Reworking a nanobody against a DUF424 family protein

The target is a DUF424 family protein from a Candidatus Woesearchaeota archaeon, and the binder is a nanobody of 118 residues. Every structure and every binding outcome described here was computed; none was measured.

Target sequence: MIFVKEHIHNNRKLLAICDGNLIGKIFEEGDKILNVSKNFYHGEPMFEKDILKLIEDNILLNIVGDESIKFALKNELIDKKGIIRIKNIPHAMLL

Starting nanobody: QVQLVESGGGLVQAGGSLRLSCAASRSGSRLILIGWYRQAPGKQRELVADINSDGNTNYADSVKGRFTIARDNAKNTAYLQMNSLKPEDTAVYYCNAIWFPRGGRQLWGQGTQVTVSS

The two are predicted to dock like this:
């Protein structure tokens, strides 16, 4: 299940989009740390159709997990080249 | 260039207190979240406490009731009051912050040693 948490600053929106089973976990590989912080990612469970209703021009996205990344790629929200993997967990951002 | 400036670590006897602070070096920036993680030798980093811009806090069960986190949004600074310290609190404490303008990019401090002697 995908979780979405909205962060707003100066009328700009950031969606933290994350696979629910990853929330609260920390993945370390070499010098890289993927910290799936509860206070940043633990929003509301949301179906893909409803996530798309939140997408607007000039939005920021921060996406973690296989299900969430697959959703983002399917809907052309991110570029494949921007995906990094830490302990095989994918992470990407739309800036 | 944004940096986190940590202070307040050191050596303390069991039952004592320490206060950590972590400040972002760049004015005018908004931190979504700021807090501390700790890492003892041979162990994984673990959350100690964090606080978001709305004042919502999250604490590890092992520190609840003993540690208190607070933030000063005007200064982009968080404070961790550590009371009733135990030897098992001995670790390197890392400040962690999440930065809105960079899409929620995370920043880590250099770490400060906290040593609790019995």

Residues are numbered sequentially along each chain. In the starting model, the nanobody's first two binding loops, CDR1 and CDR2, gather around the target's N39. From CDR1, I32 also packs against target H7 and F40, while R30 lies on H9. The long third loop, CDR3, sends F100 into a patch formed by target H7, I8, H9, R12, L14 and L60, and rests I98 on F40. Nearby, CDR3's Q106 hydrogen-bonds to target N35, with framework residues Y37 and W108 packing alongside. Each round below changes the best design so far, called the reference.

Round 1. The effect of L33N on binding, judged against the reference, is predicted to be a reduction. L33 sits in CDR1 and packs against target N39. With asparagine there, the model no longer settles on a reliable placement, so the new contacts can't be read. A likely factor is the loss of a greasy side chain, though N39 is itself polar and the match is not an obvious mistake. The starting design remains the reference.

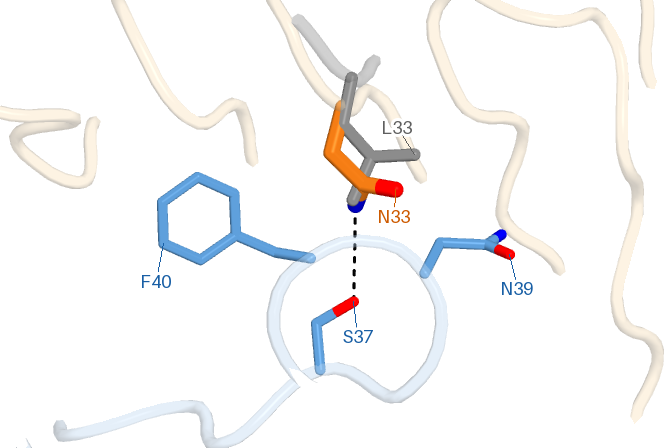
L33N beside target residues S37, N39 and F40, with the old side chain in gray, the new one in orange and the target in blue. In every panel, a dashed line is a polar contact in that particular model; the text follows the consensus of the predictions, so the two can differ.

Round 2. If G104Q is applied to the nanobody, predicted binding goes down by a large margin. G104, in CDR3, has no side chain and only grazes target L14, F40 and N62. Glutamine brings a long polar side chain into that close space, and the modelled complex becomes too uncertain to interpret. Bulk is the probable problem. The reference is unchanged.

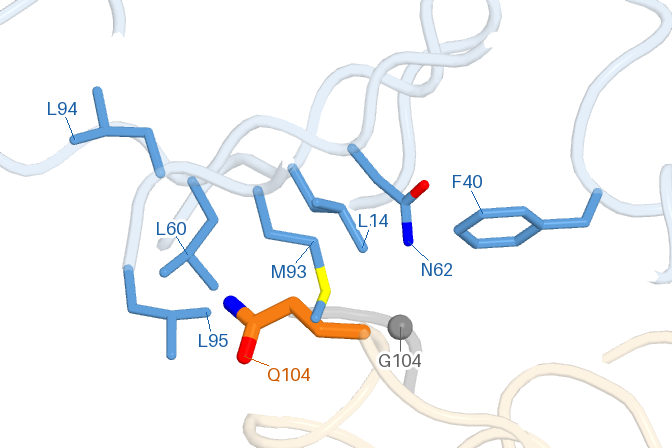
G104Q, laid onto the earlier design's pose, near target residues L14, F40, L60, N62, M93, L94 and L95.

Round 3. The combined N56S, R102G and G104D change hurts predicted binding. In CDR2, S56 keeps the backbone hydrogen bond to target N39 and adds one from its side chain. In CDR3, G102 still grazes target L95 but leaves M93, and D104 has no lasting contact. Elsewhere, F100 stops packing on target H7, G103 loses its backbone hydrogen bond to N62, and Q106 loses one of its bonds to N35. The losses in CDR3 may outweigh the gains in CDR2, but the three mutations can't be separated. The reference stands.

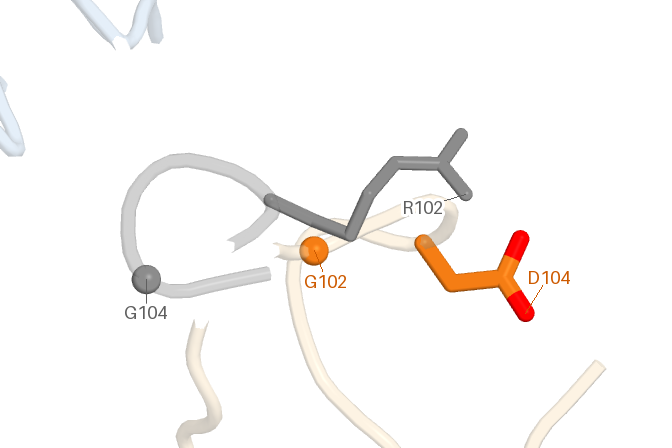
G104D and R102G, with the old nanobody laid onto the new pose; no target residue is close enough to be drawn.

Round 4. Introducing R102Y is expected to leave binding to the target about the same. Residue 102 lies in CDR3 at the edge of the interface, where arginine and tyrosine alike make only light contact with target M93 and L95. F100 picks up some packing on target K13. Swapping a charged side chain for an aromatic one probably matters little where contact is this thin. With no predicted gain, the mutation is not carried forward.

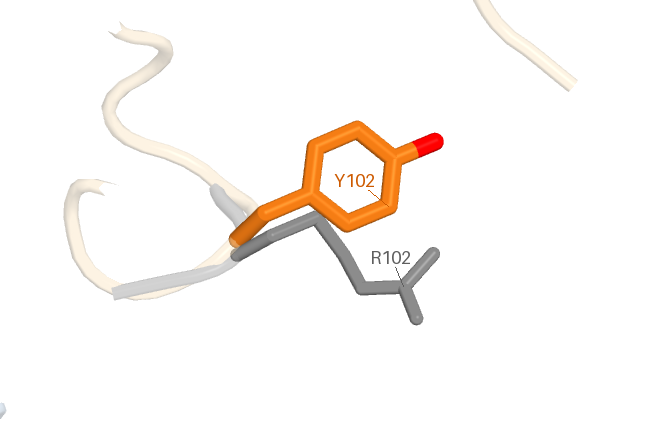
R102Y at the edge of the interface; no target residue is close enough to be drawn.

Round 5. Once D50N is in the sequence, predicted affinity is far lower. D50, in CDR2, packs against target N39 and hydrogen-bonds to it. Asparagine is nearly the same size but carries no negative charge, and the model can't place the resulting complex with any confidence. That points to the charge as the feature that counts, although the lost pose hides the details. D50 stays in the reference.

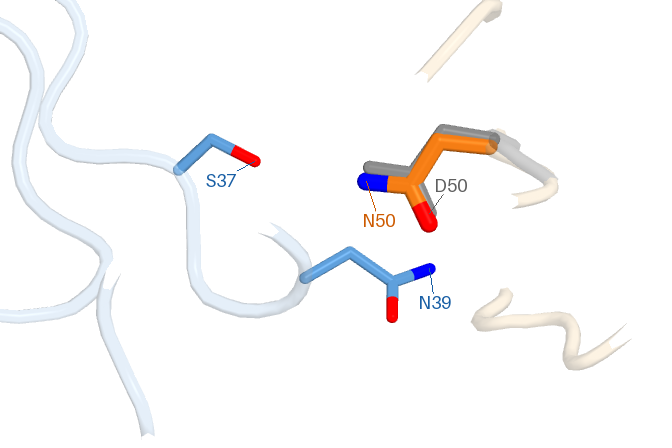
D50N, laid onto the earlier design's pose, beside target residues S37 and N39.

Round 6. If I51A, I98D and R105K are introduced together, the predicted verdict for binding is a large impairment. I51, in CDR2, only brushes target N39, and R105, in CDR3, has no steady partner. I98, also in CDR3, packs on target F40. The complex with all three mutations has no dependable pose. Putting a charged aspartate where a greasy side chain met an aromatic ring is the likeliest culprit, but the trio was never split. The reference holds.

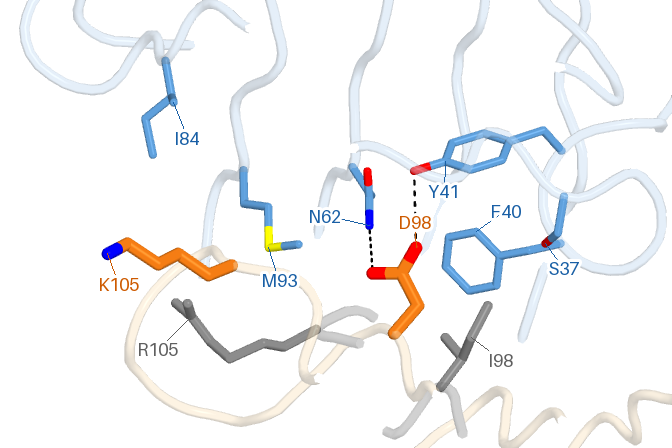
I98D and R105K near target residues S37, F40, Y41, N62, I84 and M93.

Round 7. The effect of D50Q plus R102I on binding, judged against the reference, is predicted to be a large reduction. At position 50 in CDR2, glutamine is longer than aspartate and uncharged; at position 102 in CDR3, isoleucine replaces a residue that merely skims target M93 and L95. Neither new side chain can be assigned trustworthy contacts. Losing the charge that faces target N39 is a plausible cause, but the pair was tested only as a pair. Both are dropped.

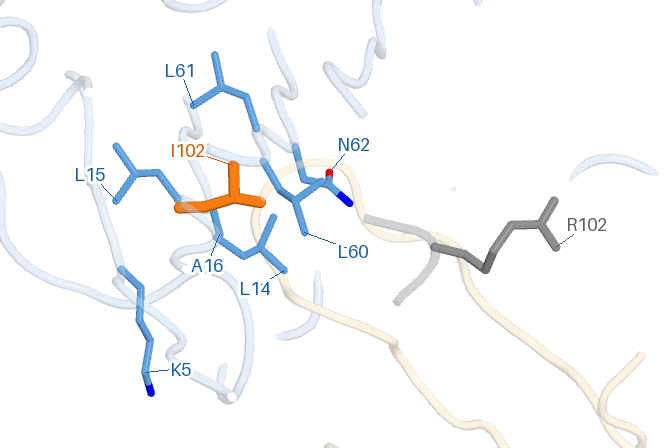
R102I, laid onto the earlier design's pose, near target residues K5, L14, L15, A16, L60, L61 and N62.

Round 8. If R30K, I32L and I98N are applied to the nanobody, predicted binding goes down sharply. R30 packs on target H9, I32 on H7 and F40, and I98 on F40. The first two mutations are mild, keeping a positive charge and a greasy side chain respectively. The third puts a polar group against an aromatic ring, which makes it the natural suspect. The model gives no settled interface that could confirm this, and the reference remains as it was.

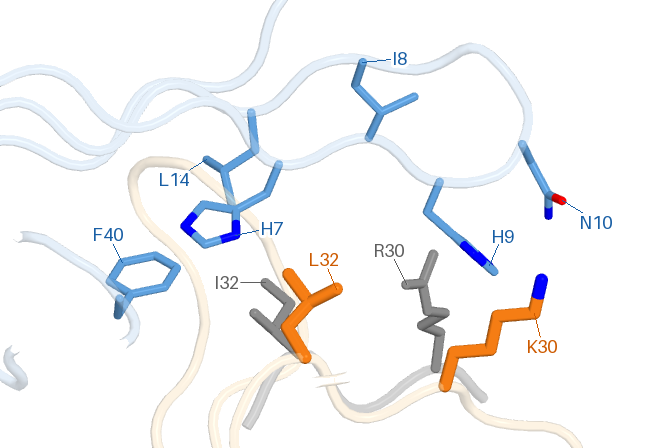
I32L and R30K, laid onto the earlier design's pose, near target residues H7, I8, H9, N10, L14 and F40.

Round 9. The paired L33N and R102Y change helps predicted binding. N33 now packs on target N39 and also hydrogen-bonds to it, as one polar side chain can with another. Y102 grazes target M93 and L95 just as R102 did. Around them, N58 gains a hydrogen bond to N39, while N52 trades its own for packing and D50 keeps its bond but loses its packing. These contacts don't explain why L33N is predicted to do well here and poorly alone. The double mutant becomes the reference.

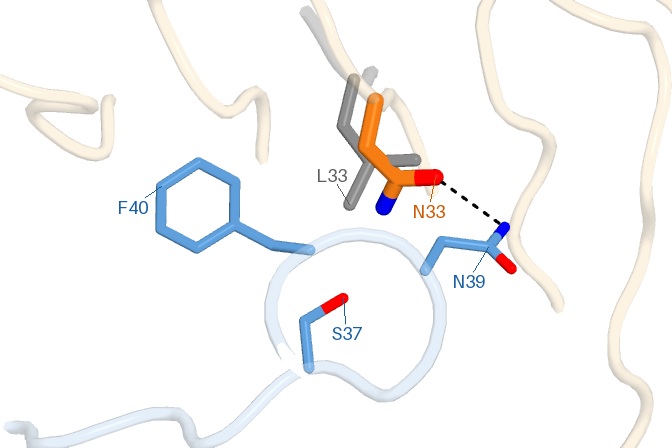
L33N beside target residues S37, N39 and F40.

Round 10. Introducing Q106R is expected to lower binding to the target by a wide margin. Q106, in CDR3, packs on target N35 and hydrogen-bonds to both its side chain and its backbone. Arginine is longer and positively charged, and with it the model finds no convincing arrangement. A side chain of that size and charge probably can't take over glutamine's place. Q106 is kept, and the double mutant is still the reference.

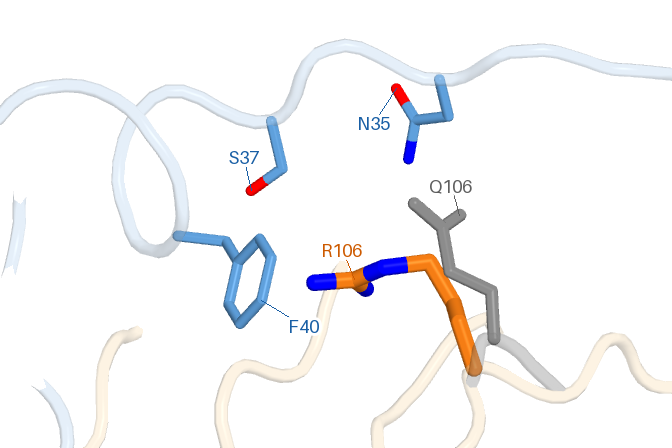
Q106R, laid onto the earlier design's pose, near target residues N35, S37 and F40.

Round 11. Once W99F is in the sequence, predicted affinity is higher. W99 sits in CDR3 between I98 and F100 but has no steady contact with the target, and F99 has none either. The mutation replaces one aromatic side chain with a smaller one. Any benefit is therefore indirect, and the contacts don't show where it comes from. F99 joins N33 and Y102 in the reference.

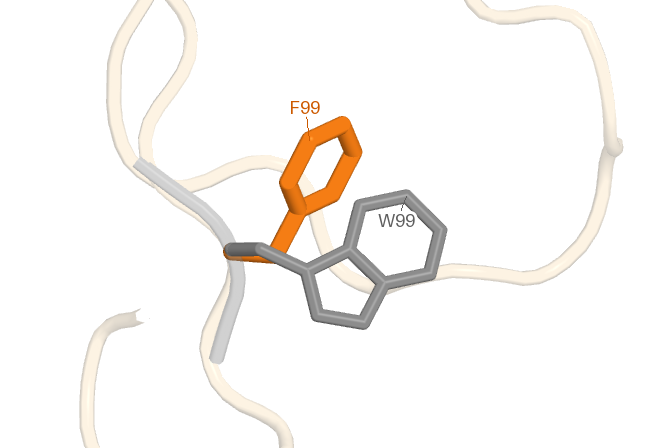
W99F in CDR3; no target residue is close enough to be drawn.

Round 12. If N52G and Y102F are introduced, the predicted verdict for binding is a severe impairment. In CDR2, N52 packs on target N39, whereas G52, lacking a side chain, only skims it. In CDR3, F102 still brushes target M93 and L95 and now touches N62 as well. The lost packing at position 52 is the visible difference, so it may be the larger cause, but the two mutations are not isolated. The reference keeps N52 and Y102.

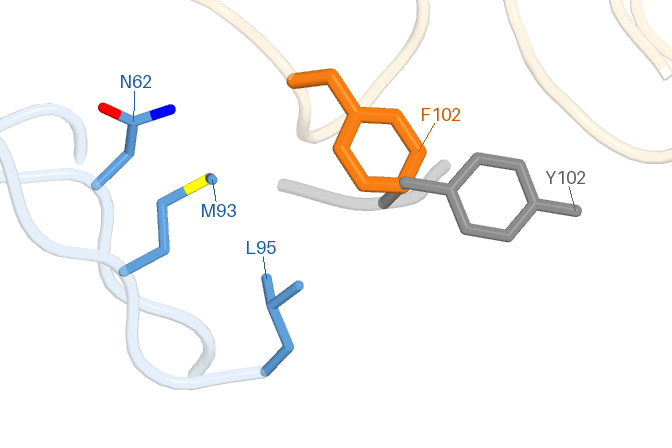
Y102F near target residues N62, M93 and L95, with the old nanobody laid onto the new pose.

Round 13. The effect of R30D, N58D and P101G on binding, judged against the reference, is predicted to be an improvement. D30, in CDR1, still packs on target H9. D58, in CDR2, gives up the hydrogen bond to target N39 and lightly touches K38 and N39. G101, like P101, has no steady contact. Two new negative charges near a histidine and a lysine could be favorable, but nothing shows which of the three mutations matters. All three enter the reference.

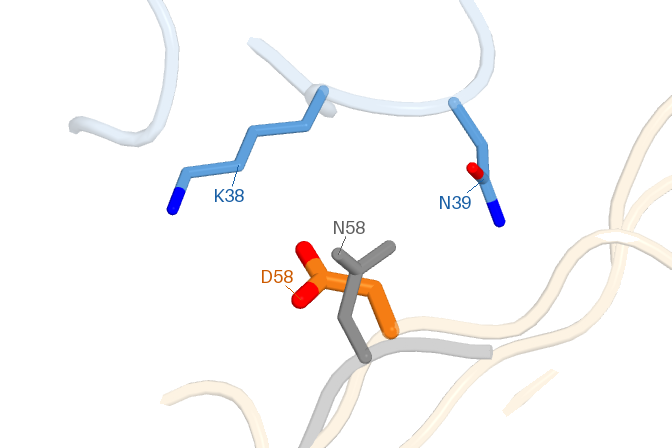
N58D beside target residues K38 and N39.

Round 14. If I32N and N52S are applied to the nanobody, predicted binding goes down. N32 exchanges packing on target H7 for a hydrogen bond and still packs on F40; S52 still packs on N39. N33 switches its hydrogen bond from target N39 to S37, D50 gains one to S37, and at N35 N96 gains a bond as Q106 loses one. New hydrogen bonds evidently don't make up the difference, perhaps because position 32 has lost a greasy side chain. The reference is unchanged.

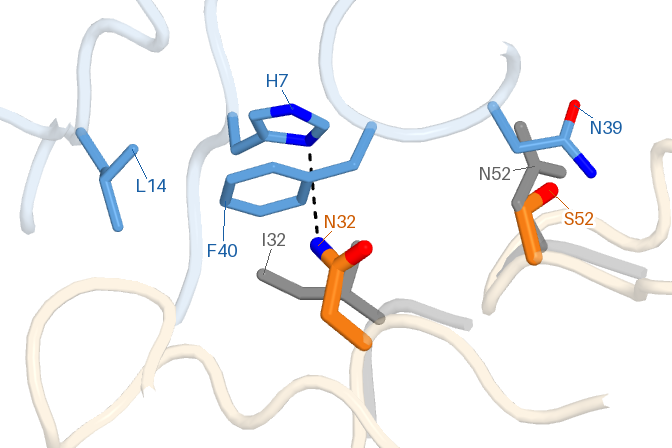
I32N and N52S near target residues H7, L14, N39 and F40.

Round 15. The F100A change hurts predicted binding. F100 is the CDR3 residue with the widest reach, packing on target H7, I8, H9, R12, K13, L14 and L60. Alanine keeps only the contact with H9. It is simply too small to cover the same patch, which fits the predicted loss. F100 stays.

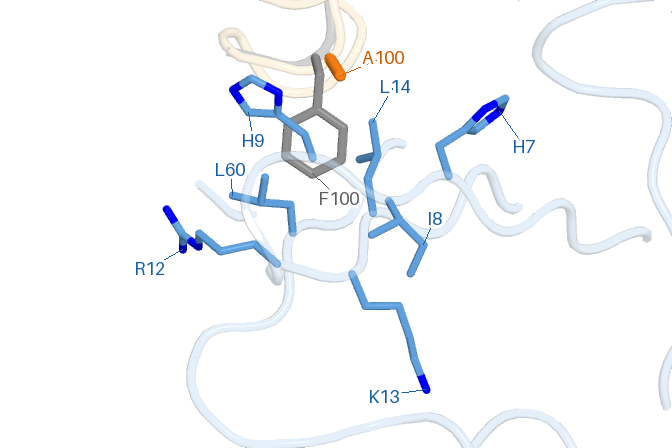
F100A near target residues H7, I8, H9, R12, K13, L14 and L60.

Round 16. Introducing I98S is expected to lower binding to the target. I98 packs on target F40, while the small, polar serine only grazes it. N33 also loses its hydrogen bond to target N39, and Q106 loses its bond to the backbone of N35, though N96 gains one to N35. Reduced greasy contact with F40 is the likely reason. I98 is retained.

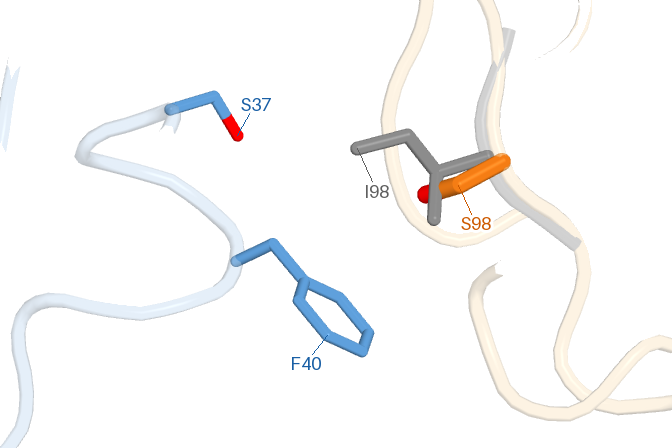
I98S beside target residues S37 and F40.

Round 17. Once I32F is in the sequence, predicted affinity is lower. F32 keeps the packing on target H7 and F40 and adds N39, while F100 lets go of K13. More contact at position 32 thus comes with a worse prediction. The bulkier ring may fit less comfortably, but the contacts don't settle the matter. The reference keeps I32.

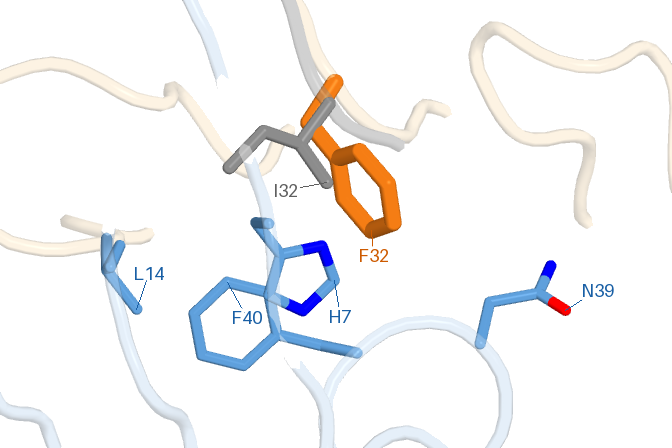
I32F near target residues H7, L14, N39 and F40.

The best design overall is the one reached in round 13, carrying R30D, L33N, N58D, W99F, P101G and R102Y. It is predicted to bind far better than the starting nanobody, through a confidently modelled interface.

Final nanobody: QVQLVESGGGLVQAGGSLRLSCAASRSGSDLINIGWYRQAPGKQRELVADINSDGNTDYADSVKGRFTIARDNAKNTAYLQMNSLKPEDTAVYYCNAIFFGYGGRQLWGQGTQVTVSS

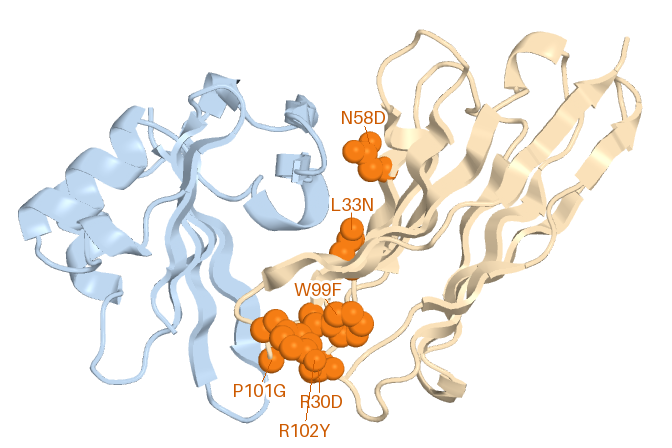
The whole final complex, with the target in pale blue, the nanobody in pale orange and the mutated side chains as orange spheres.

What does this target want from a binder? The predictions favor a broad aromatic side chain at position 100, filling the patch around target H7, H9, L14 and L60; alanine falls short. They favor isoleucine at 98 against target F40, where serine alone does worse and aspartate and asparagine appear only in losing combinations. Isoleucine also looks best at 32, since phenylalanine alone is predicted to be worse, and leucine and asparagine were tried only in losing groups.

Around target N39, the predictions favor a negatively charged aspartate at position 50: asparagine alone is far worse, and glutamine fails in a pair. N52 is best kept, though its replacements were never tested alone. Asparagine at 33 is favored only in company, having been predicted to hurt by itself and help alongside Y102. At target N35, glutamine at 106 is preferred to arginine.

Position 104 favors glycine. A bulky glutamine there is predicted to be very costly, and aspartate did poorly as part of a group. At the rim, R102Y alone changes little, so its value seems to depend on its partners. The gain from W99F is clear in the prediction but unexplained, and the credit for D30, D58 and G101 can only be shared. Above all, the predictions caution against putting polar groups where greasy side chains meet F40, trimming F100, or counting new contacts as proof of better binding.